The starting design is a nanobody directed at thymocyte nuclear protein 1, seated on a surface rich in acidic residues and prolines. All structures are models, and every gain or loss described is a computational estimate rather than a measurement.

Target: MAERRYWLFKSEPTNYSFQDLLGEEDRTAEWDGVRNYQVRNFMRDEMKVGDGVLFYHSSAKPTAVMGTATVVKEAYPDSTAWEPGAKYYDPKSNPDDPTWLMVDILADQEFNRPVTLQEIKKNPKLQGMMVVKRGVRISIQPVSKEDWDEIIALGMEGQPNS

Starting design: EVQLVESGGGVVQPGRSLRLSCAASGFTFGDIHDHWVRQAPGKGLEWIGNIRNGGRKKYNPSLKSLVTISRDDSTNTLYLQMNSLRAEDTAIYYCARIVIYRVRSKYRGSMSWGKGTLVTVSS

This is the structural model for those sequences.
């Protein structure tokens, strides 16, 4: 039986926020739009149903982990590659041999407070996370169990606002 | 082979609503992802939105408040409801069906397009 893996998923909240995911009818969304081969390979080769997801808002105020989700469908073709005029269209992707894949995620836990990138950078326990390393630009990143546990502990500190 | 036929286009006054239909026929195995796309005169293709497995929908953010996509599986018909139409909504409207399926252990996709229906928003 494979051991549970943990991942950090980056999203610009103006495109798709954690609040958007929480607002889905079944709190489930297709994670489309991946166009990096390393990330595609993580989804294809390593990501499994039940894996943990840190939902990270990039290019935002705040830039932060907002909560968790769970992978609920393993990698399958990302049809947005074949939508002309759409953001993620790739005219080189052949439907007969799909290049790009997606997974489905289900919202799990909203954090009581965001765990900001600045806070992560200053935390000695989290210096191994890919999100704080220079030159790492991939939108889905592996996360150790230890870092997963620490991020959740930080996010669940204090009382919810309201 | 999937065949798609759009209907419901025509001339409509600004501020009015219009519902387009897309009747699908032909044999289909797999997950169905249906889309609406439009092309205004002299412009490129503009994606309107899709409806996927489980009825989940996504929309072009610039059109989200003006359109609703739905699908009736019992009649195999895709719909586009457009409200508060403006002159810039004049376009040929196309439906498209993407079917995602497995052959042995490999995923494949196929895509079918309708021929389009013209919507003209004019007083």
């Amino acid at each position: 039986m494979a051991e549970r893996r943990y991942w950090l998923f980056k999203s610009e909240p103006t495109n798709y926020s954690f609040q958007d995911l929480l607002g889905e009818e079944d709190r489930t969304a297709e994670w489309d739009g991946v166009r990096n081969y390393q990330v595609r390979n993580f989804m294809r080769d390593e990501m499994k149903v039940g894996d943990g997801v840190l939902f990270y808002h990039s290019s935002a105020k705040p830039t932060a982990v907002m909560g968790t989700a769970t992978v609920v469908k393993e990698a399958y073709p990302d049809s947005t590659a074949w939508e002309p005029g759409a953001k993620y269209y790739d005219p080189k992707s052949n439907p007969d041999d799909p290049t790009w894949l997606m997974v489905d995620i289900l919202a799990d836990q909203e954090f009581n407070r965001p765990v900001t990138l600045q806070e992560i950078k200053k935390n000695p326990k989290l210096q191994g996370m890919m999100v704080v390393k220079r030159g790492v630009r991939i939108s889905i990143q592996p996360v150790s169990k230890e870092d997963w546990d620490e991020i959740i502990a930080l996010g669940m500190e204090g009382q919810p606002n309201s | 082979e999937v065949q798609l036929v759009e209907s419901g286009g025509g001339v409509v006054q600004p501020g009015r609503s219009l519902r387009l239909s897309c009747a699908a026929s032909g044999f289909t195995f797999g997950d169905i992802h249906d889309h609406w796309v439009r092309q205004a005169p002299g412009k490129g293709l503009e994606w309107i939105g899709n409806i996927r497995n489980g009825g989940r929908k996504k929309y072009n953010p610039s059109l989200k408040s003006l359109v609703t996509i739905s699908r009736d599986d019992s009649t195999n018909t895709l719909y586009l409801q457009m409200n508060s139409l403006r002159a810039e909504d004049t376009a040929i409207y196309y439906c498209a069906r993407i079917v995602i399926y497995r052959v042995r252990s490999k995923y494949r996709g196929s895509m079918s397009w309708g021929k389009g229906t013209l919507v003209t928003v004019s007083s």

Numbering is sequential along each chain, without an antibody scheme. In CDR2, R52, R56 and K58 form salt bridges with the target's D26, E30 and D32 cluster. In CDR1, D31 pairs with target K73 and H33 hydrogen-bonds to target S79. Binder H35, W47 and N50 surround target E83, while CDR3 covers the target's Y76, P77, W82 and P95.

## Mutant 1

R52->K + K58->L + G109->S is predicted to weaken binding greatly, leaving no reliable placement. R52 and K58 both paired with target D32, and leucine cannot replace that charge. Lost attraction is a plausible cause, though the three swaps cannot be separated.

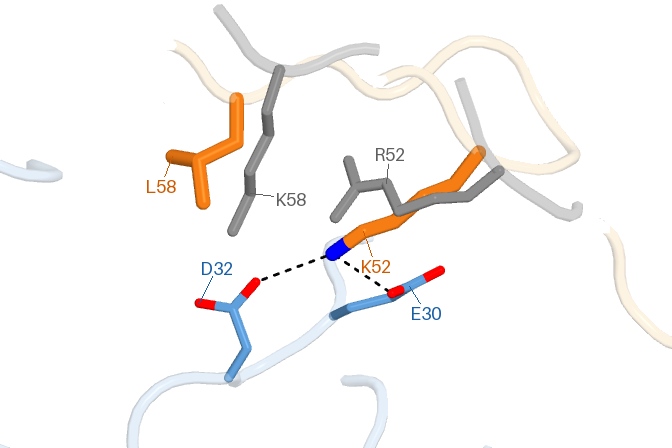
R52->K + K58->L near target E30 and D32, with old side chains gray, new ones orange and target residues blue. Here and below, any dashes link polar atoms that lie close in one sampled model; the discussion ignores those that don't recur across predictions.

## Mutant 2

D31->E + I100->Y + Y107->W is expected to give a stronger binder and becomes the parent sequence. E31 keeps the salt bridge to target K73. Both enlarged CDR3 side chains reach target P98, with Y100 also meeting target P95 and W107 hydrogen-bonding to the target's A75 backbone. Aromatic rings suit proline surfaces, but the pose also shifts, and no single swap can take credit.

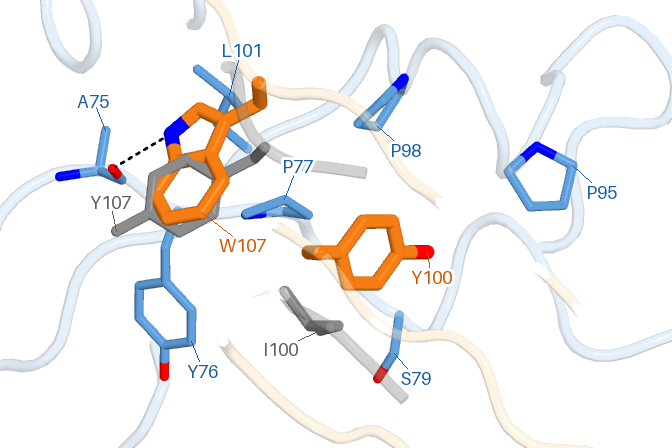
I100->Y + Y107->W with target A75, Y76, P77, P95 and P98.

## Mutant 3

G109->A is computed to be highly unfavorable. Glycine made a backbone hydrogen bond with target D96 in the shifted pose, and the mutant has no dependable binding mode. This loop arrangement may lack room for a methyl group.

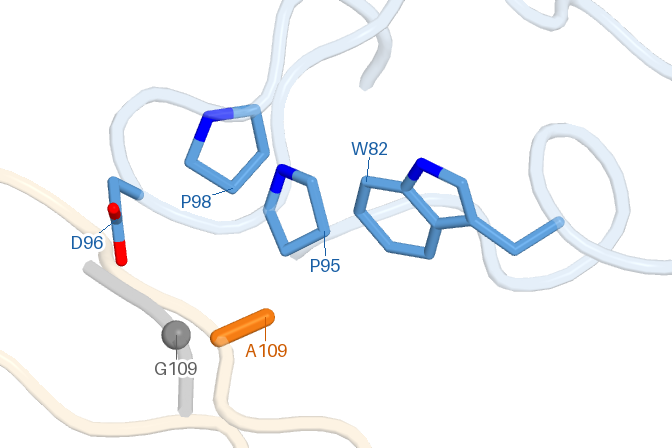
G109->A beside target W82, P95 and D96.

## Mutant 4

A much weaker binder is expected from R56->E + R108->K, which cannot be placed with confidence. R56 lay against target T28 and E30, and R108 paired with target D97. Lysine preserves charge, so glutamate facing an acidic patch is the likelier culprit.

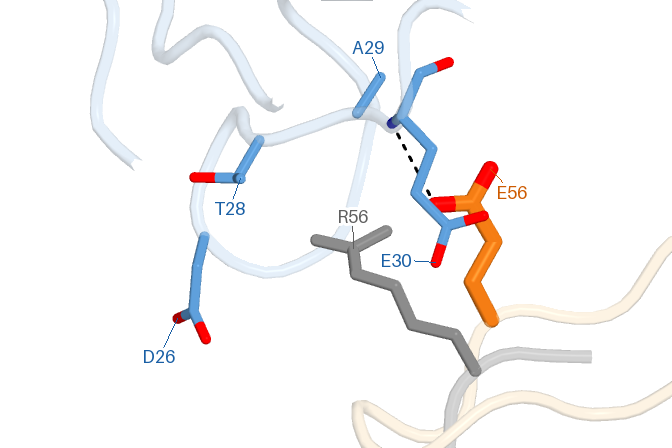
R56->E near target D26, T28 and E30.

## Mutant 5

Y100->I is predicted to strengthen binding and is carried forward. Isoleucine touches only target P77, giving up two prolines, but binder H33 regains its hydrogen bond to target S79, lost in mutant 2. The smaller side chain may let the whole nanobody seat better, suggesting that the earlier gain came from the other swaps.

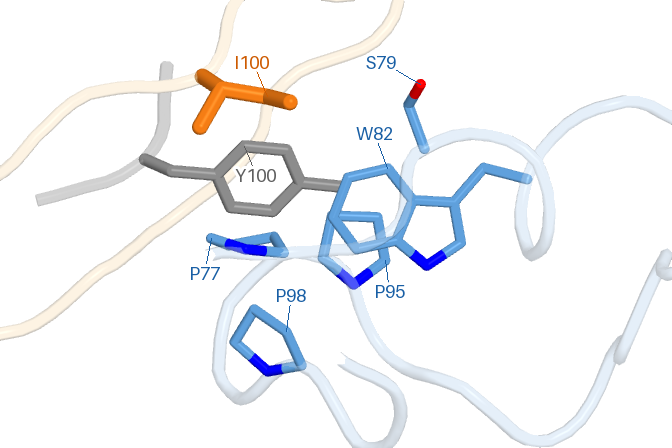
Y100->I with target P77, S79, P95 and P98.

## Mutant 6

R108->H + G109->A is computed to be favorable, and both swaps join the parent sequence. Where arginine only grazed the target, histidine hydrogen-bonds to its D96 backbone. Alanine retains glycine's backbone bond to target P95 and adds packing against target W82 and P95. The contrast with mutant 3 suggests that alanine's effect depends on binder positions 100 or 108.

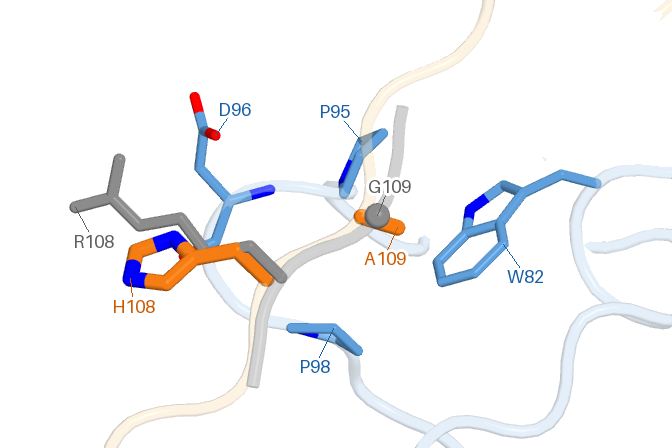
R108->H + G109->A against target W82, P95 and D96.

## Mutant 7

R56->Y alone is predicted to weaken binding sharply. Arginine formed salt bridges with target D26 and E30 and a hydrogen bond to the target's T28 backbone, whereas tyrosine merely brushes this region. The acidic patch appears to need a long, positive side chain.

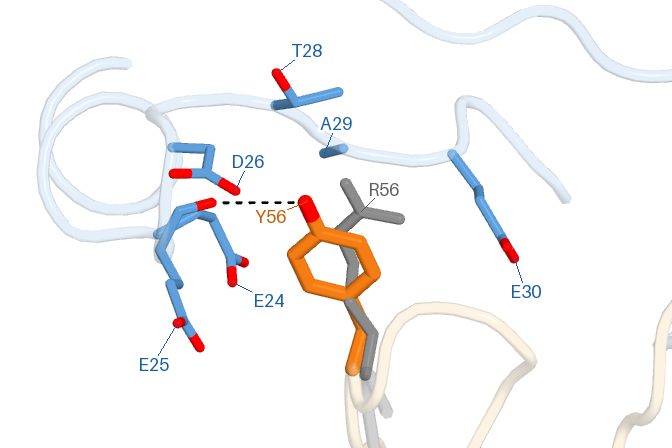
R56->Y among target E24, D26, T28 and E30.

## Mutant 8

With N53->H + W107->L + A109->G, the nanobody is expected to be a far weaker binder, and no credible complex emerges. N53 made little contact, while W107 covered target Y76 and P77 and A109 met target W82 and P95. Trimming those two side chains probably removes useful packing.

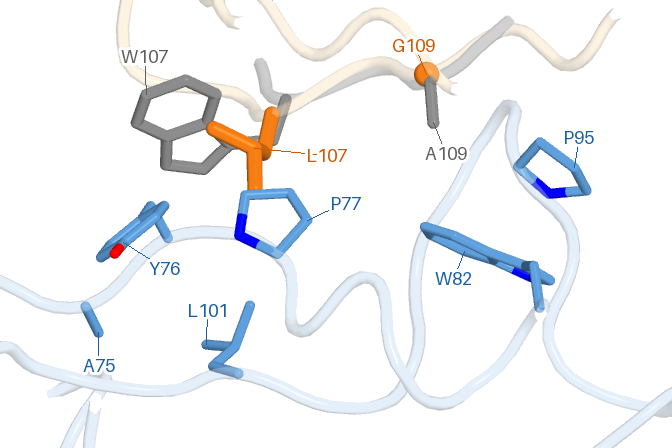
W107->L + A109->G, overlaid on the parent's pose, with target Y76, P77, W82 and P95.

## Mutant 9

I100->L + A109->S is computed to be strongly unfavorable. Leucine adds contact with target Y76 and serine adds a hydrogen bond to the target's P95 backbone, while binder H33 loses its bond to target S79. These contacts do not readily explain so large a drop.

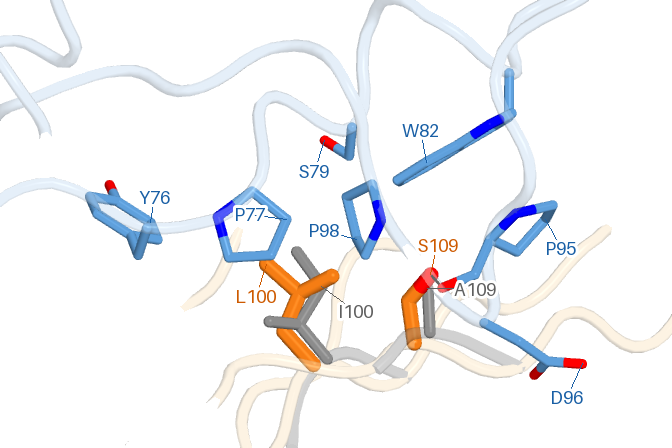
I100->L + A109->S near target Y76, P77, W82 and P95.

## Mutant 10

Binding is predicted to weaken markedly with N53->R + I98->Y. Position 53, previously almost free, now pairs with target D104 but brings positive charge close to target K73. Tyrosine gains a hydrogen bond to the target's W82 backbone and gives up isoleucine's contact with target S79. Repulsion, excess bulk or both may be responsible.

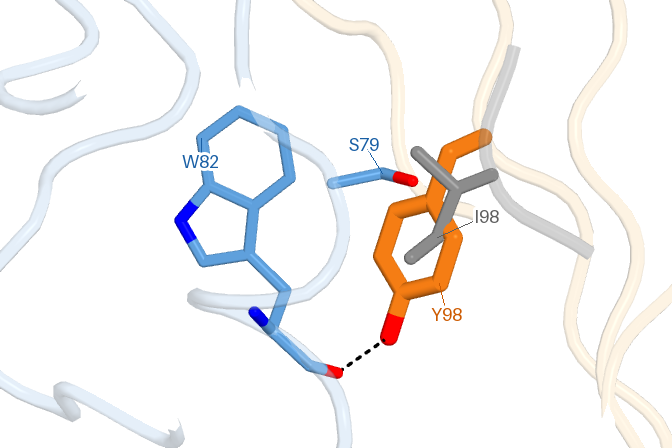
I98->Y beside target S79 and W82.

## Mutant 11

W107->L on its own is expected to make a much weaker binder, with no trustworthy pose. This isolates one swap from mutant 8. Leucine is hydrophobic too, but presumably cannot reproduce the broad, flat face that tryptophan lays over target Y76 and P77.

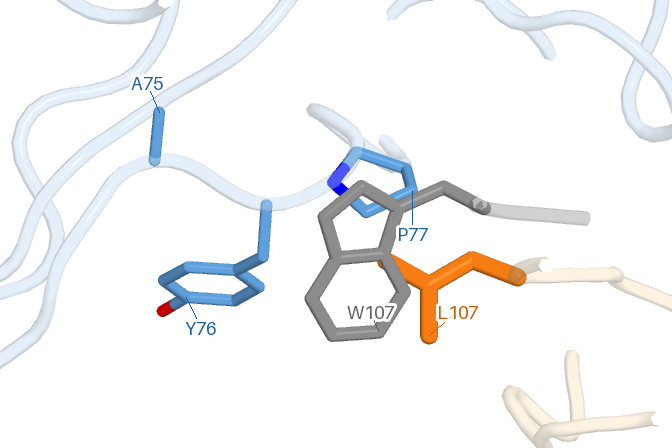
W107->L with target A75, Y76 and P77.

## Mutant 12

H33->L + K58->L is computed to be very unfavorable and yields no convincing complex. Leucines can supply neither the hydrogen bond from H33 to target S79 nor the salt bridge from K58 to target D32. Either loss could matter.

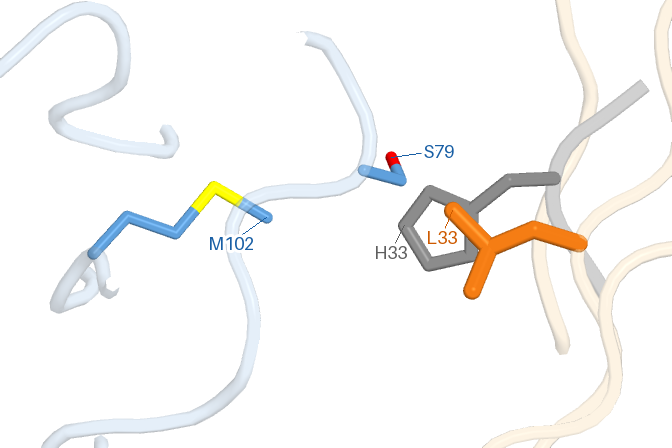
H33->L near target S79 and M102.

## Mutant 13

E31->D + N50->D is predicted to strengthen binding, making this the parent sequence. Position 31 keeps its salt bridge to target K73. D50 trades asparagine's hydrogen bond to target E83 for a close like charge, normally a penalty, but binder H33 now hydrogen-bonds to that glutamate and rests against it. The rearrangement may outweigh the repulsion, although neither swap is tested alone.

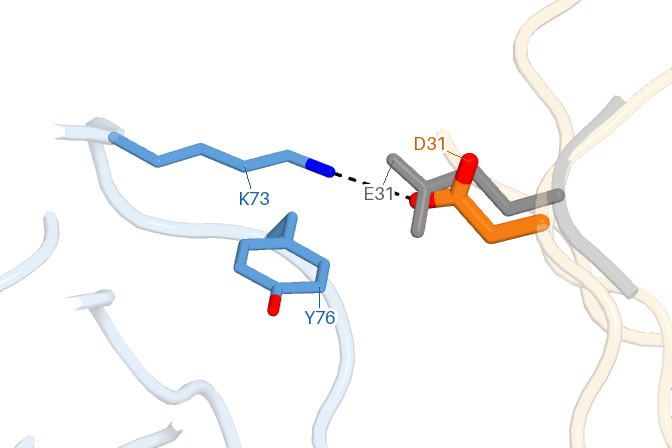
E31->D beside target K73 and Y76.

## Mutant 14

A far weaker binder is expected from W107->Y + A109->F + M111->I. Tyrosine no longer reaches target P98, phenylalanine loses the backbone bond to target P95, and isoleucine keeps only target W82 of methionine's two partners. Together they appear to loosen CDR3 from the proline-rich loop.

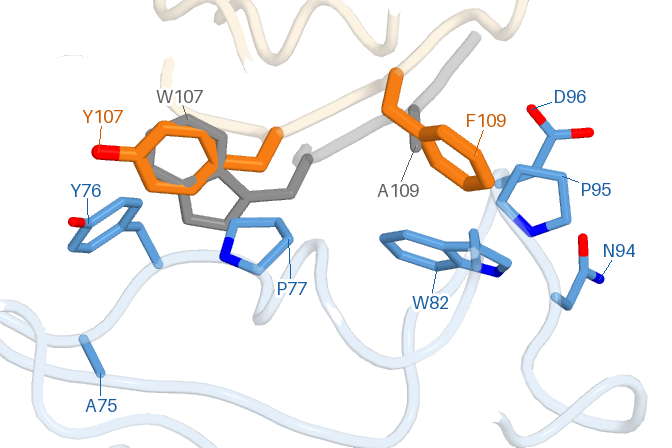
W107->Y + A109->F with target Y76, P77, W82 and P95.

## Mutant 15

D31->K + R56->Q + I100->L is predicted to weaken binding severely, and its placement is uncertain. Lysine reverses the charge that faced target K73, while glutamine cannot keep arginine's salt bridges to target E24 and E30. Leucine may also disturb packing against target P77 and S79.

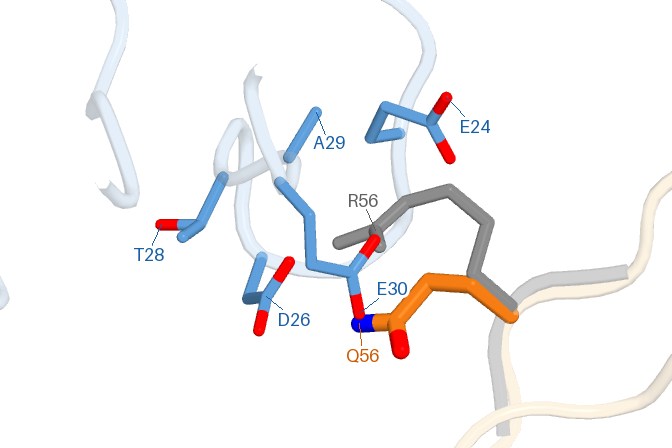
R56->Q, overlaid on the parent's pose, near target E24, D26 and E30.

## Mutant 16

Repeated in the updated parent sequence, W107->L is again computed to be highly unfavorable, without a reliable pose. Tryptophan here spanned target Y76, P77 and P98, and the swaps at binder positions 31 and 50 evidently do not compensate for its removal.

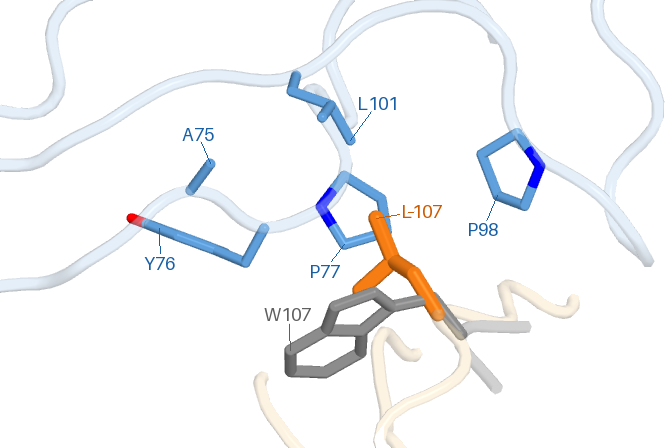
W107->L, overlaid on the parent's pose, with target Y76, P77 and P98.

## Mutant 17

H33->R + W107->Y + H108->K is expected to produce a much weaker binder. Arginine keeps the bond to target S79 but exchanges target E83 for E30. Tyrosine loses target P98, and lysine touches target D96 without histidine's hydrogen bond. The salt bridge from binder D31 to target K73 also disappears, so the cost is probably distributed.

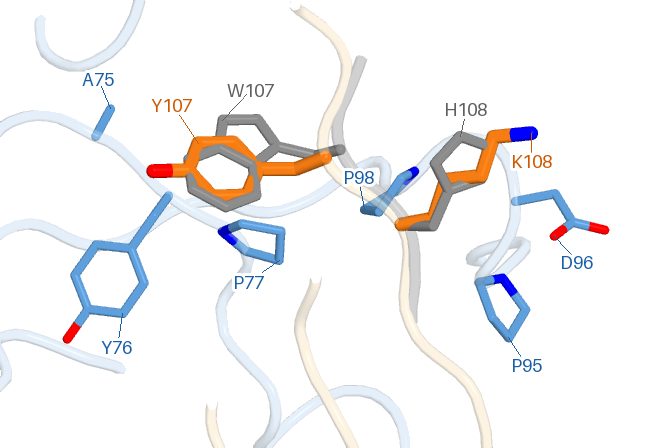
W107->Y + H108->K near target Y76, P77, D96 and P98.

## Mutant 18

H35->Y + R52->L is predicted to weaken binding greatly. Tyrosine keeps histidine's contact with target E83 and adds target P84 and a hydrogen bond to the target's W82 backbone. Leucine still touches target E30 but forfeits the salt bridges to it and target D32, which plausibly outweighs those additions.

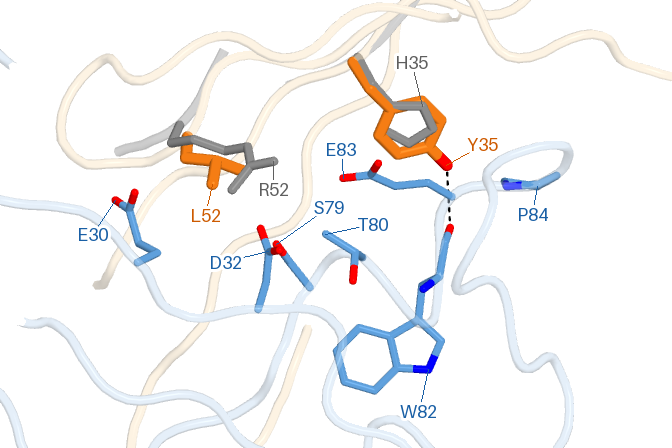
H35->Y + R52->L with target E30, D32, W82, E83 and P84.

## The resulting design

Mutant 13 is the best overall, with a confidently modelled interface, and is expected to be a far stronger binder than the start. Its net changes are N50->D + Y107->W + R108->H + G109->A.

Final design: EVQLVESGGGVVQPGRSLRLSCAASGFTFGDIHDHWVRQAPGKGLEWIGDIRNGGRKKYNPSLKSLVTISRDDSTNTLYLQMNSLRAEDTAIYYCARIVIYRVRSKWHASMSWGKGTLVTVSS

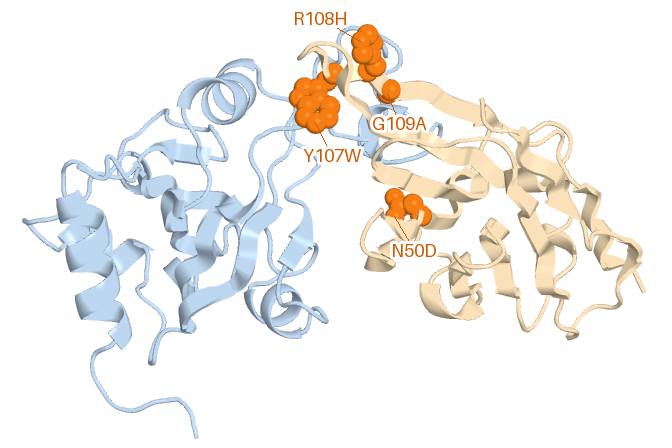
The final complex, with the target pale blue, the binder pale orange and side chains that differ from the start as orange spheres.

The predictions favor a binder that offers positive charge to the target's acidic patch and close packing to its prolines. The clearest evidence, from single swaps, supports arginine at binder position 56, near target E24 and E30, and tryptophan at 107, over target Y76, P77 and P98. Isoleucine is likewise preferred to tyrosine at 100.

Combined swaps suggest, less firmly, keeping binder R52 and K58 positive opposite target D32, an acid at 31 opposite target K73, and histidine at 33 between target S79 and E83, alongside binder D50. Around target W82 and P95, the favored binder residues are the nonpolar I98 and M111 and a small A109, the last in the company of H108 and I100. The changes to avoid are neutralizing or reversing the CDR2 positive charges, shrinking W107, and placing bulky rings at 98 or 109.